Nanobody design against a bacterial Imm27 family immunity protein

The target is a bacterial Imm27 family immunity protein: MNIQPDEASIVGTWILQEGKIVSDTACKRIESLVQSELVFVARGKSGWEVLYVDVNDGRYWEQTFPHSEMHGGGPPMLQVIELKDAAHKYELPDR

The starting nanobody, numbered sequentially along its chain, is: QVQLQESGGGLVQAGGSLRLSCAASGNTSDIIFMGWYRQAPGKEREFVAAIVRFGNTKYADSVKGRFTISRDNAKNTVYLQMNSLKPEDTAVYYCASGDGDYWGQGTQVTVSS

Predicted starting complex, target first:
Amino acid sequence: MNIQPDEASIVGTWILQEGKIVSDTACKRIESLVQSELVFVARGKSGWEVLYVDVNDGRYWEQTFPHSEMHGGGPPMLQVIELKDAAHKYELPDR
Amino acid sequence: QVQLQESGGGLVQAGGSLRLSCAASGNTSDIIFMGWYRQAPGKEREFVAAIVRFGNTKYADSVKGRFTISRDNAKNTVYLQMNSLKPEDTAVYYCASGDGDYWGQGTQVTVSS
Repeated sequence: MNIQPDEASIVGTWILQEGKIVSDTACKRIESLVQSELVFVARGKSGWEVLYVDVNDGRYWEQTFPHSEMHGGGPPMLQVIELKDAAHKYELPDR
Repeated sequence: QVQLQESGGGLVQAGGSLRLSCAASGNTSDIIFMGWYRQAPGKEREFVAAIVRFGNTKYADSVKGRFTISRDNAKNTVYLQMNSLKPEDTAVYYCASGDGDYWGQGTQVTVSS
């Protein structure tokens, strides 16, 4: 469950089981991580993108929905983002 | 270009309290989170508590309910109130700023039984 030092992305996938779309284990792991291990920092303007920080190593993580055009928004993705890039995207207090 | 200075460590009896301070100076406007970490002899450094933009906090399970982190934005200072101290809390406590790039020199906390 914990994030490993060499991980830089976690990609959720929706899978088809018995005619229903369900979340895979990566989706569930992302949900658990954002609720318990990562700390919320900011939300993007669209509301779909959320910035978190891992206080154990100082890395910033971004939750996005790369297939947001799908019904229900699609599966989530969690990916490391450099602070420099996050500062522009999330209107952080670097001004 | 951020400097962090811890203070408030010392010797205290089990069950007692201490309040640590971490004063930040330099280019502090870019700090996203500040946190406390500790390292006991022969052990790896471990996370204790952090405070993030808008006041969101996180605590290690071992200190929840006993330690409280807070921030005085006017002073660029973060505090760690440590109550109900146990011998297991004995360690050097380090303050770190948002990116993990900046660390203080550490302050010793010793809890006697």

All structures and effects described here are computed predictions, and none has been verified by measurement.

The first candidate carries G100L in the binder's CDR3, and its predicted affinity for the target increases. Glycine makes no lasting contact, whereas leucine rests against target D57 and G58, where a loop runs into a strand. Target G58 has no side chain, which probably leaves room for a medium-sized nonpolar group to lie against the backbone. Elsewhere, binder F33 leaves target G58 and binder F54 reaches target P93. G100L is carried forward.

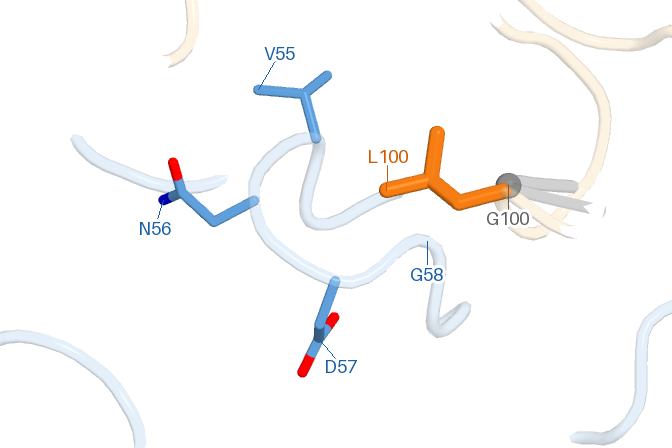
G100L beside target D57 and G58, with the old side chain in gray, the new one in orange and target residues in blue. In every panel, a dashed line is a polar contact in that particular model; a bond that most other predictions lack is treated as absent in the text.

Next comes S29G+I32T in CDR1, with preserved binding as the predicted consequence. Binder S29 lies against target R95, while glycine only grazes target P93 and D94. Binder I32 touches target V41, Y60, L83 and L92, of which threonine keeps only Y60. Binder D30 picks up target R95, but the contacts do not explain why shedding so much nonpolar packing costs so little. Neither mutation is kept.

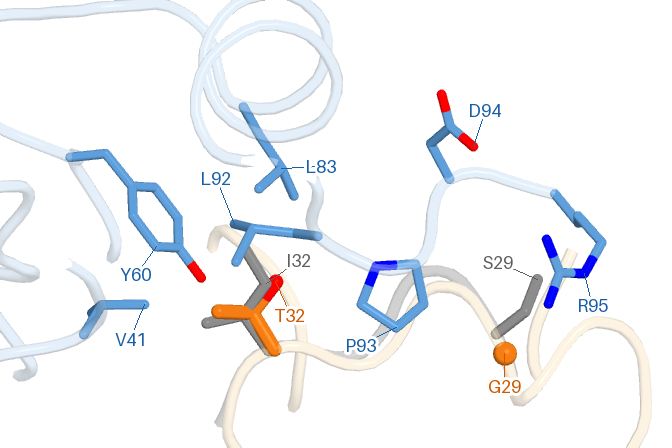
S29G+I32T with target V41, Y60, L83, L92 and R95.

Per the model, F54Y in CDR2 probably leaves recognition of the target intact. Phenylalanine sits against the nonpolar target residues V41, L92 and P93, and tyrosine retains only P93. The added hydroxyl finds no hydrogen-bonding partner on the target, and the binder keeps F54.

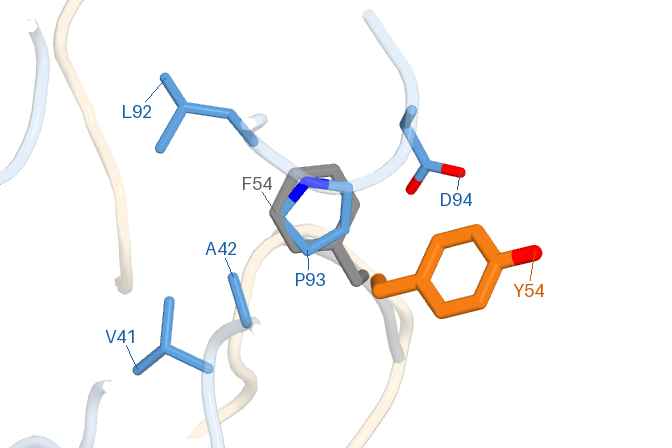
F54Y beside target V41, L92 and P93.

Following S29T+F33V in CDR1, modelled binding is reduced. Binder position 29 trades target R95 for D94. The F33 ring spans target V53, V55 and Y60, but valine reaches only V53, and neighboring binder I32 loses target V41, Y60 and L83. Removing the ring plausibly loosens this hydrophobic cluster, though this candidate alone cannot separate the two mutations. Both are dropped.

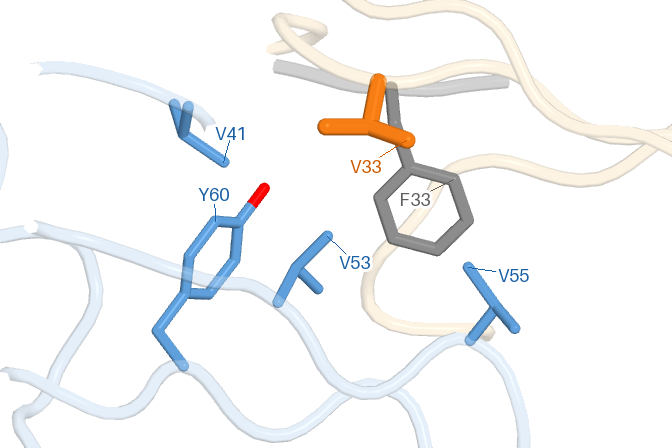
F33V with target V41, V53, V55 and Y60.

Compared with the best design so far, the F33R candidate is predicted to bind far worse. The ring's packing against target V53, V55 and Y60 gives way to a complex that cannot be placed reliably. A likely reason is that arginine brings a charge into a largely nonpolar patch. F33 stays.

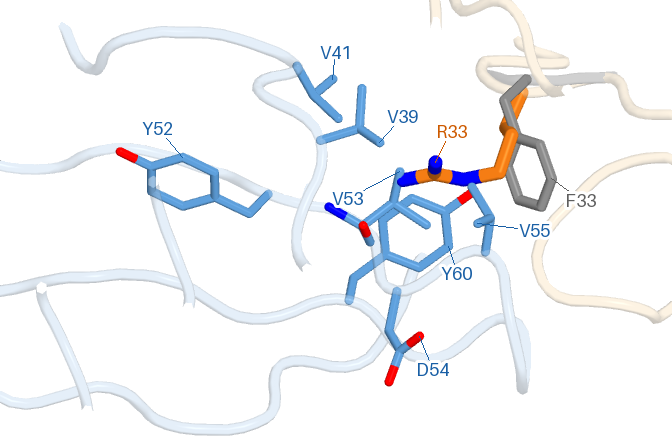
F33R, with the variant laid onto the earlier design's pose, near target V53, V55 and Y60.

The V52P+K58G candidate, mutated in CDR2, shows a large drop in predicted affinity. Binder V52 normally touches target strand residues V39 and V41, while binder K58 hydrogen-bonds to the backbone of target S36 and lies along target V39 and V55. The variant has no trustworthy pose. Proline may distort the binder's backbone, and glycine removes the lysine side chain altogether, so either could be responsible. Neither is retained.

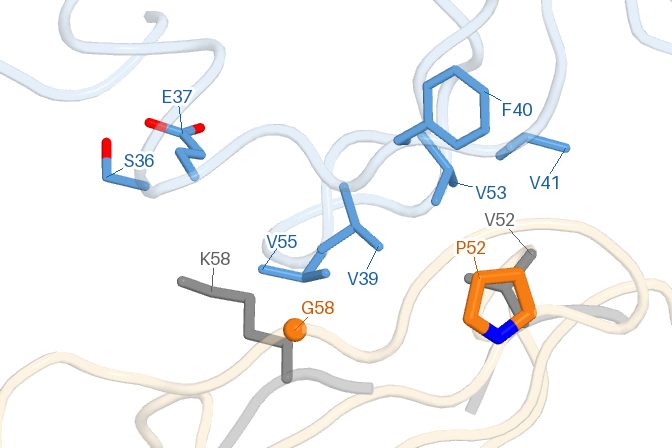
V52P+K58G with target S36, V39, V41 and V55.

For R53K in CDR2, the expected consequence is preserved binding. Arginine donates a hydrogen bond to the backbone of target P93, whereas lysine leans on target L92. Either long, positively charged side chain seems acceptable beside this loop, suggesting that the hydrogen bond is dispensable. The binder keeps R53.

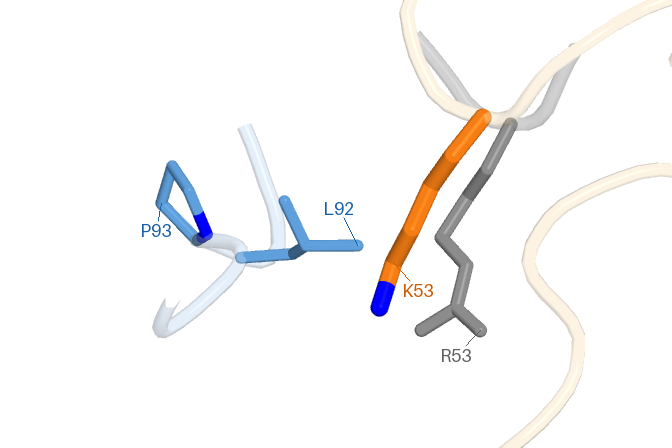
R53K beside target L92 and P93.

According to the model, L100S in CDR3 probably impairs recognition. Serine holds no stable contact where leucine covers target D57 and G58, and the backbone of binder G98 loses its hydrogen bond to target Y60. A small polar group apparently cannot replace leucine, which may also steady the surrounding loop. L100 remains.

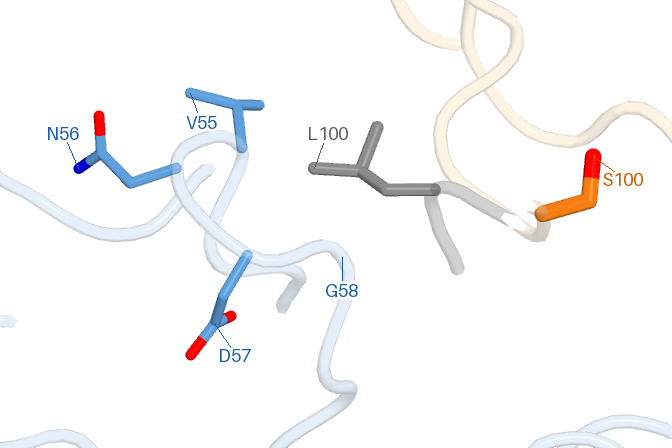
L100S beside target V55, N56, D57 and G58.

Following R53S+K58Y in CDR2, predicted binding is greatly reduced. Serine touches target P93 without arginine's hydrogen bond. Tyrosine keeps target V39 but loses lysine's bond to target S36 and its contact with target V55. Binder F33 and A50 also leave target V55, and binder V52 leaves target V39. A rigid ring may fit poorly where a flexible lysine lies, although the two mutations' effects are not separated. The pair is discarded.

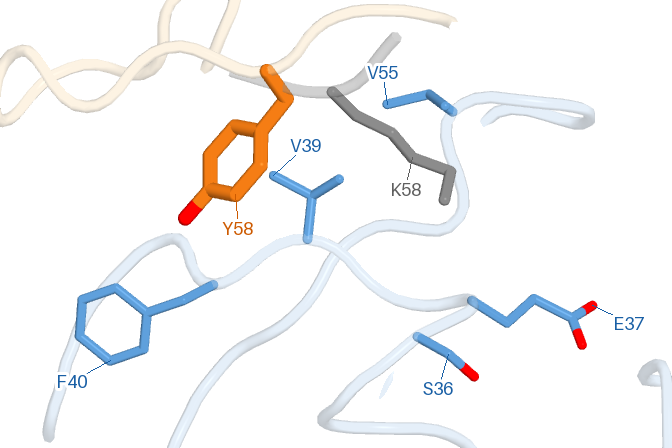
K58Y with target S36, E37, V39 and V55.

Set against the best design so far, S29T alone is judged equivalent in modelled binding. Threonine gives up serine's contact with target R95 and forms no steady replacement, so that contact appears to matter little. This also points to F33V as the damaging half of S29T+F33V. The binder keeps S29.

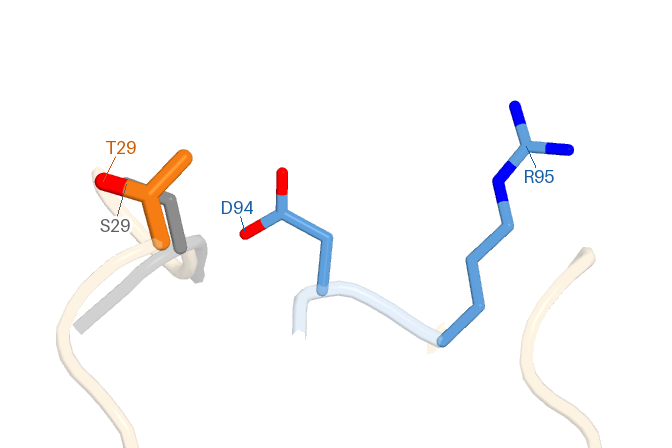
S29T near target D94 and R95.

The S29W+K58F candidate's predicted affinity decreases sharply. Beforehand, binder S29 touches target R95 and binder K58 engages target S36, V39 and V55; afterward, the pose is too uncertain to read. Phenylalanine cannot supply lysine's side-chain hydrogen bond. All three candidates that replace binder K58 fare much worse, which implicates it, but each carries a second mutation. This pair is also set aside.

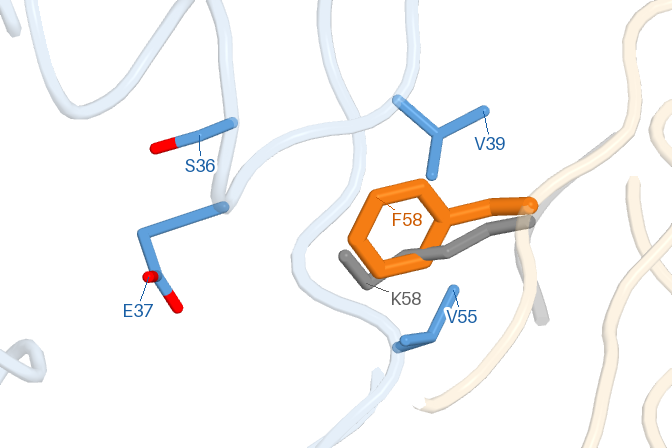
K58F with target S36, E37, V39 and V55.

F33W+D99E changes CDR1 and CDR3 together, and the predicted consequence is strengthened binding. Tryptophan keeps phenylalanine's packing against target V53 and V55 and makes a hydrogen bond to target Y60. Binder D99 only brushes target D57, G58 and Y60, whereas glutamate, one carbon longer, settles against G58 and Y60 and hydrogen-bonds to that tyrosine. Binder K58 gains target E37, while binder I32 loses target V41 and Y60 and binder G98 loses its bond to target Y60. The larger side chains seem to engage the tyrosine more directly, though neither can be credited alone here. Both are carried forward.

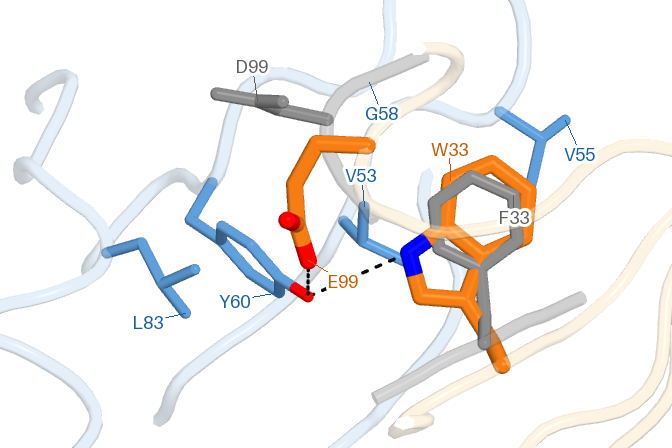
F33W+D99E with target V53, V55, G58 and Y60.

Per the model, N56S in the binder's CDR2 probably enhances recognition. Asparagine simply rests against target F40, while serine hydrogen-bonds to that residue's backbone. The shorter side chain seems to put its hydroxyl at a suitable distance from the strand. The gain comes even though binder W33 loses its bond to target Y60 and binder V52 loses target V39. N56S joins the best design so far.

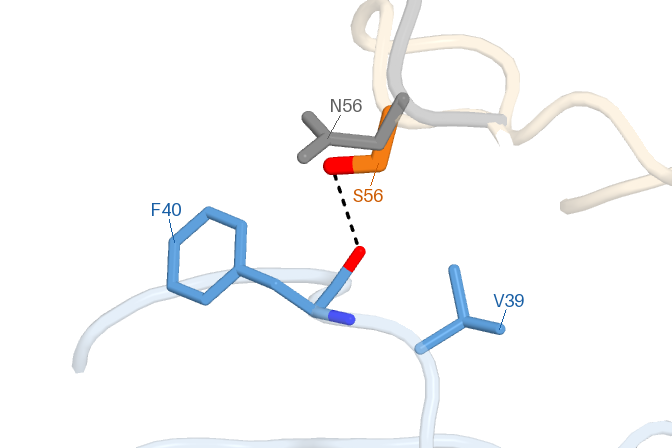
N56S beside target V39 and F40.

Following L100N, computed binding is much reduced. Leucine's packing against target D57 and G58 disappears, with no persistent contact from asparagine, and binder E99 loses its hydrogen bond to target Y60. Binder W33 regains its bond to that tyrosine and binder A50 touches target V55, without making up the loss. Asparagine is close to leucine in size, so nonpolar character probably matters here. L100 is retained.

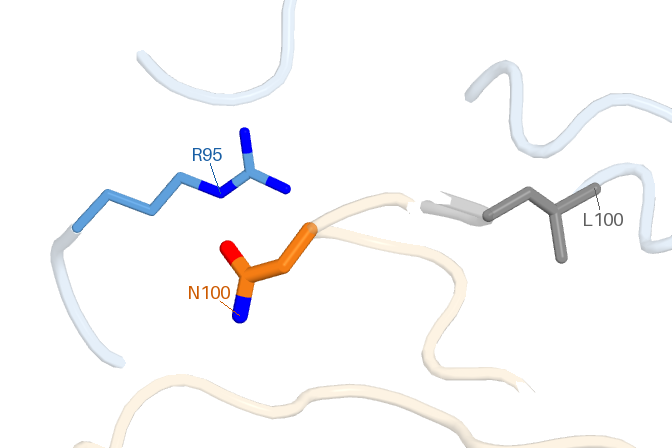
L100N, with the old binder laid onto the new pose and target R95 drawn.

Against the best design so far, F54L+E99Y is predicted to bind worse. In CDR2, leucine merely skims target F40, V41 and A42, where phenylalanine covers target V41, L92 and P93. In CDR3, tyrosine gives up glutamate's contact with target G58 and bond to target Y60, instead lying against target R59, Y60 and L83 and bonding to the L83 backbone. Binder W33 also bonds to target Y60, and binder V52 regains target V39. The new contacts apparently do not repay the losses, and either mutation could be the cause. Neither is kept.

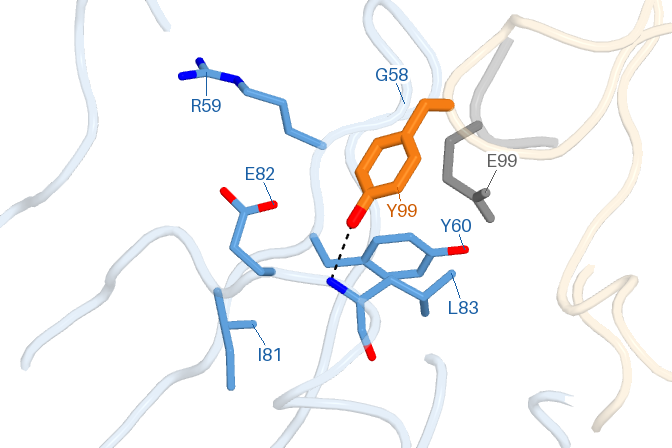
E99Y with target G58, R59, Y60 and L83.

The W33F candidate restores the original ring, and its predicted affinity decreases. Phenylalanine still covers target V53 and V55 and adds target G58, while binder A50 gains target V55. However, binder E99 loses target G58 and its bond to target Y60, and ends up near the like charge of target E82. This single mutation shows that tryptophan contributes in this design, perhaps by helping to position binder E99. W33 stays.

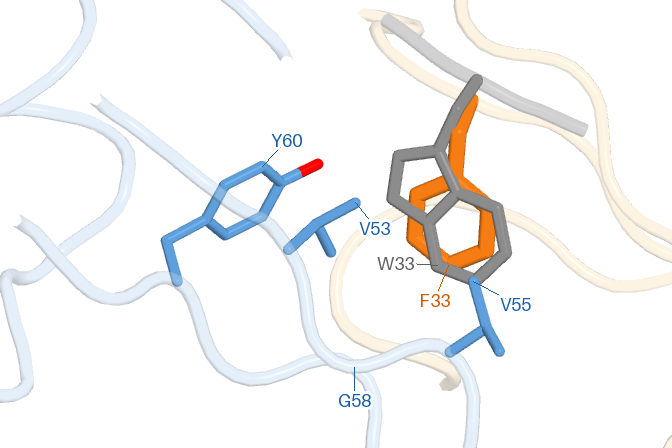
W33F with target V53, V55, G58 and Y60.

The predicted consequence of L100W is greatly weakened binding. Tryptophan lies against target N56 and D57, shifted from leucine's place on target D57 and G58. Binder E99 loses target G58 and binder F54 loses target P93, although binder D30 gains target R95 and binder W33 bonds to target Y60. The bulky ring probably fits poorly, suggesting that shape matters here as well as hydrophobicity. L100 is kept.

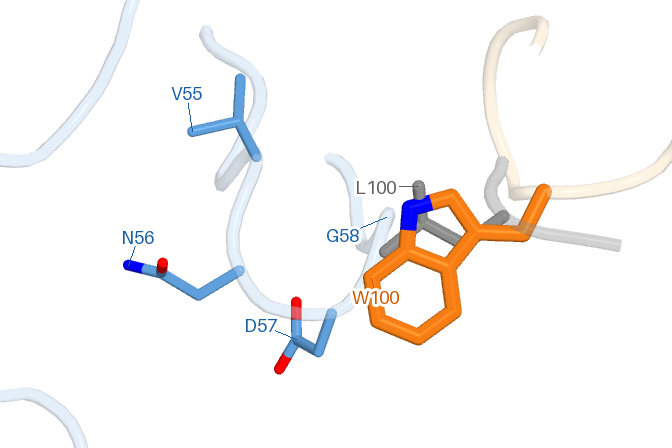
L100W beside target N56, D57 and G58.

The best design overall carries F33W+N56S+D99E+G100L. It is predicted to bind far better than the starting nanobody, and its interface is modelled with confidence.

Its sequence is: QVQLQESGGGLVQAGGSLRLSCAASGNTSDIIWMGWYRQAPGKEREFVAAIVRFGSTKYADSVKGRFTISRDNAKNTVYLQMNSLKPEDTAVYYCASGELDYWGQGTQVTVSS

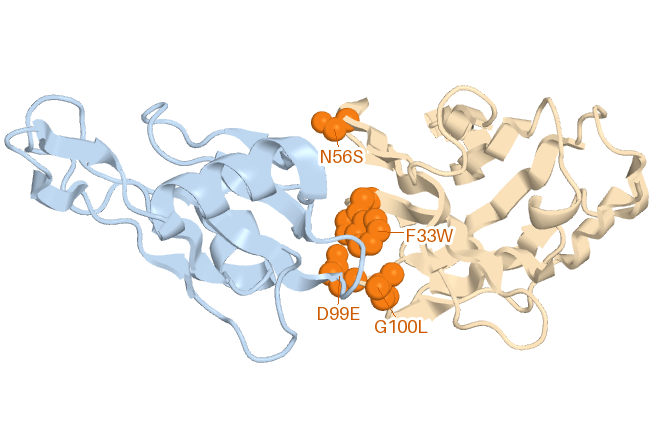
The whole final complex, with the target in pale blue, the binder in pale orange and the side chains that differ from the start as orange spheres.

The predictions favor a binder that covers the target's nonpolar V39, V41, V53 and V55 and adds hydrogen bonds to the nearby backbone. Binder position 33 does best with a large aromatic ring, preferably tryptophan when glutamate at 99 reaches target Y60. Binder position 100 favors leucine against target D57 and G58, and binder position 56 favors serine bonded to target F40. Binder K58 appears worth preserving for its long nonpolar stem and its bond to target S36. Binder V52 and F54 cover target V41, while framework residues Y37 and F47 hold target V55 through a backbone hydrogen bond and packing, respectively, though neither framework position is tested.

Binder positions 29, 32 and 53 tolerate modest changes without predicted gain, as does position 54 when it stays aromatic. The predictions disfavor valine or arginine at binder position 33 and tiny, polar or very bulky residues at 100. On the weaker evidence of paired mutations, they also argue against replacing binder K58, placing proline at 52, or combining leucine at 54 with tyrosine at 99.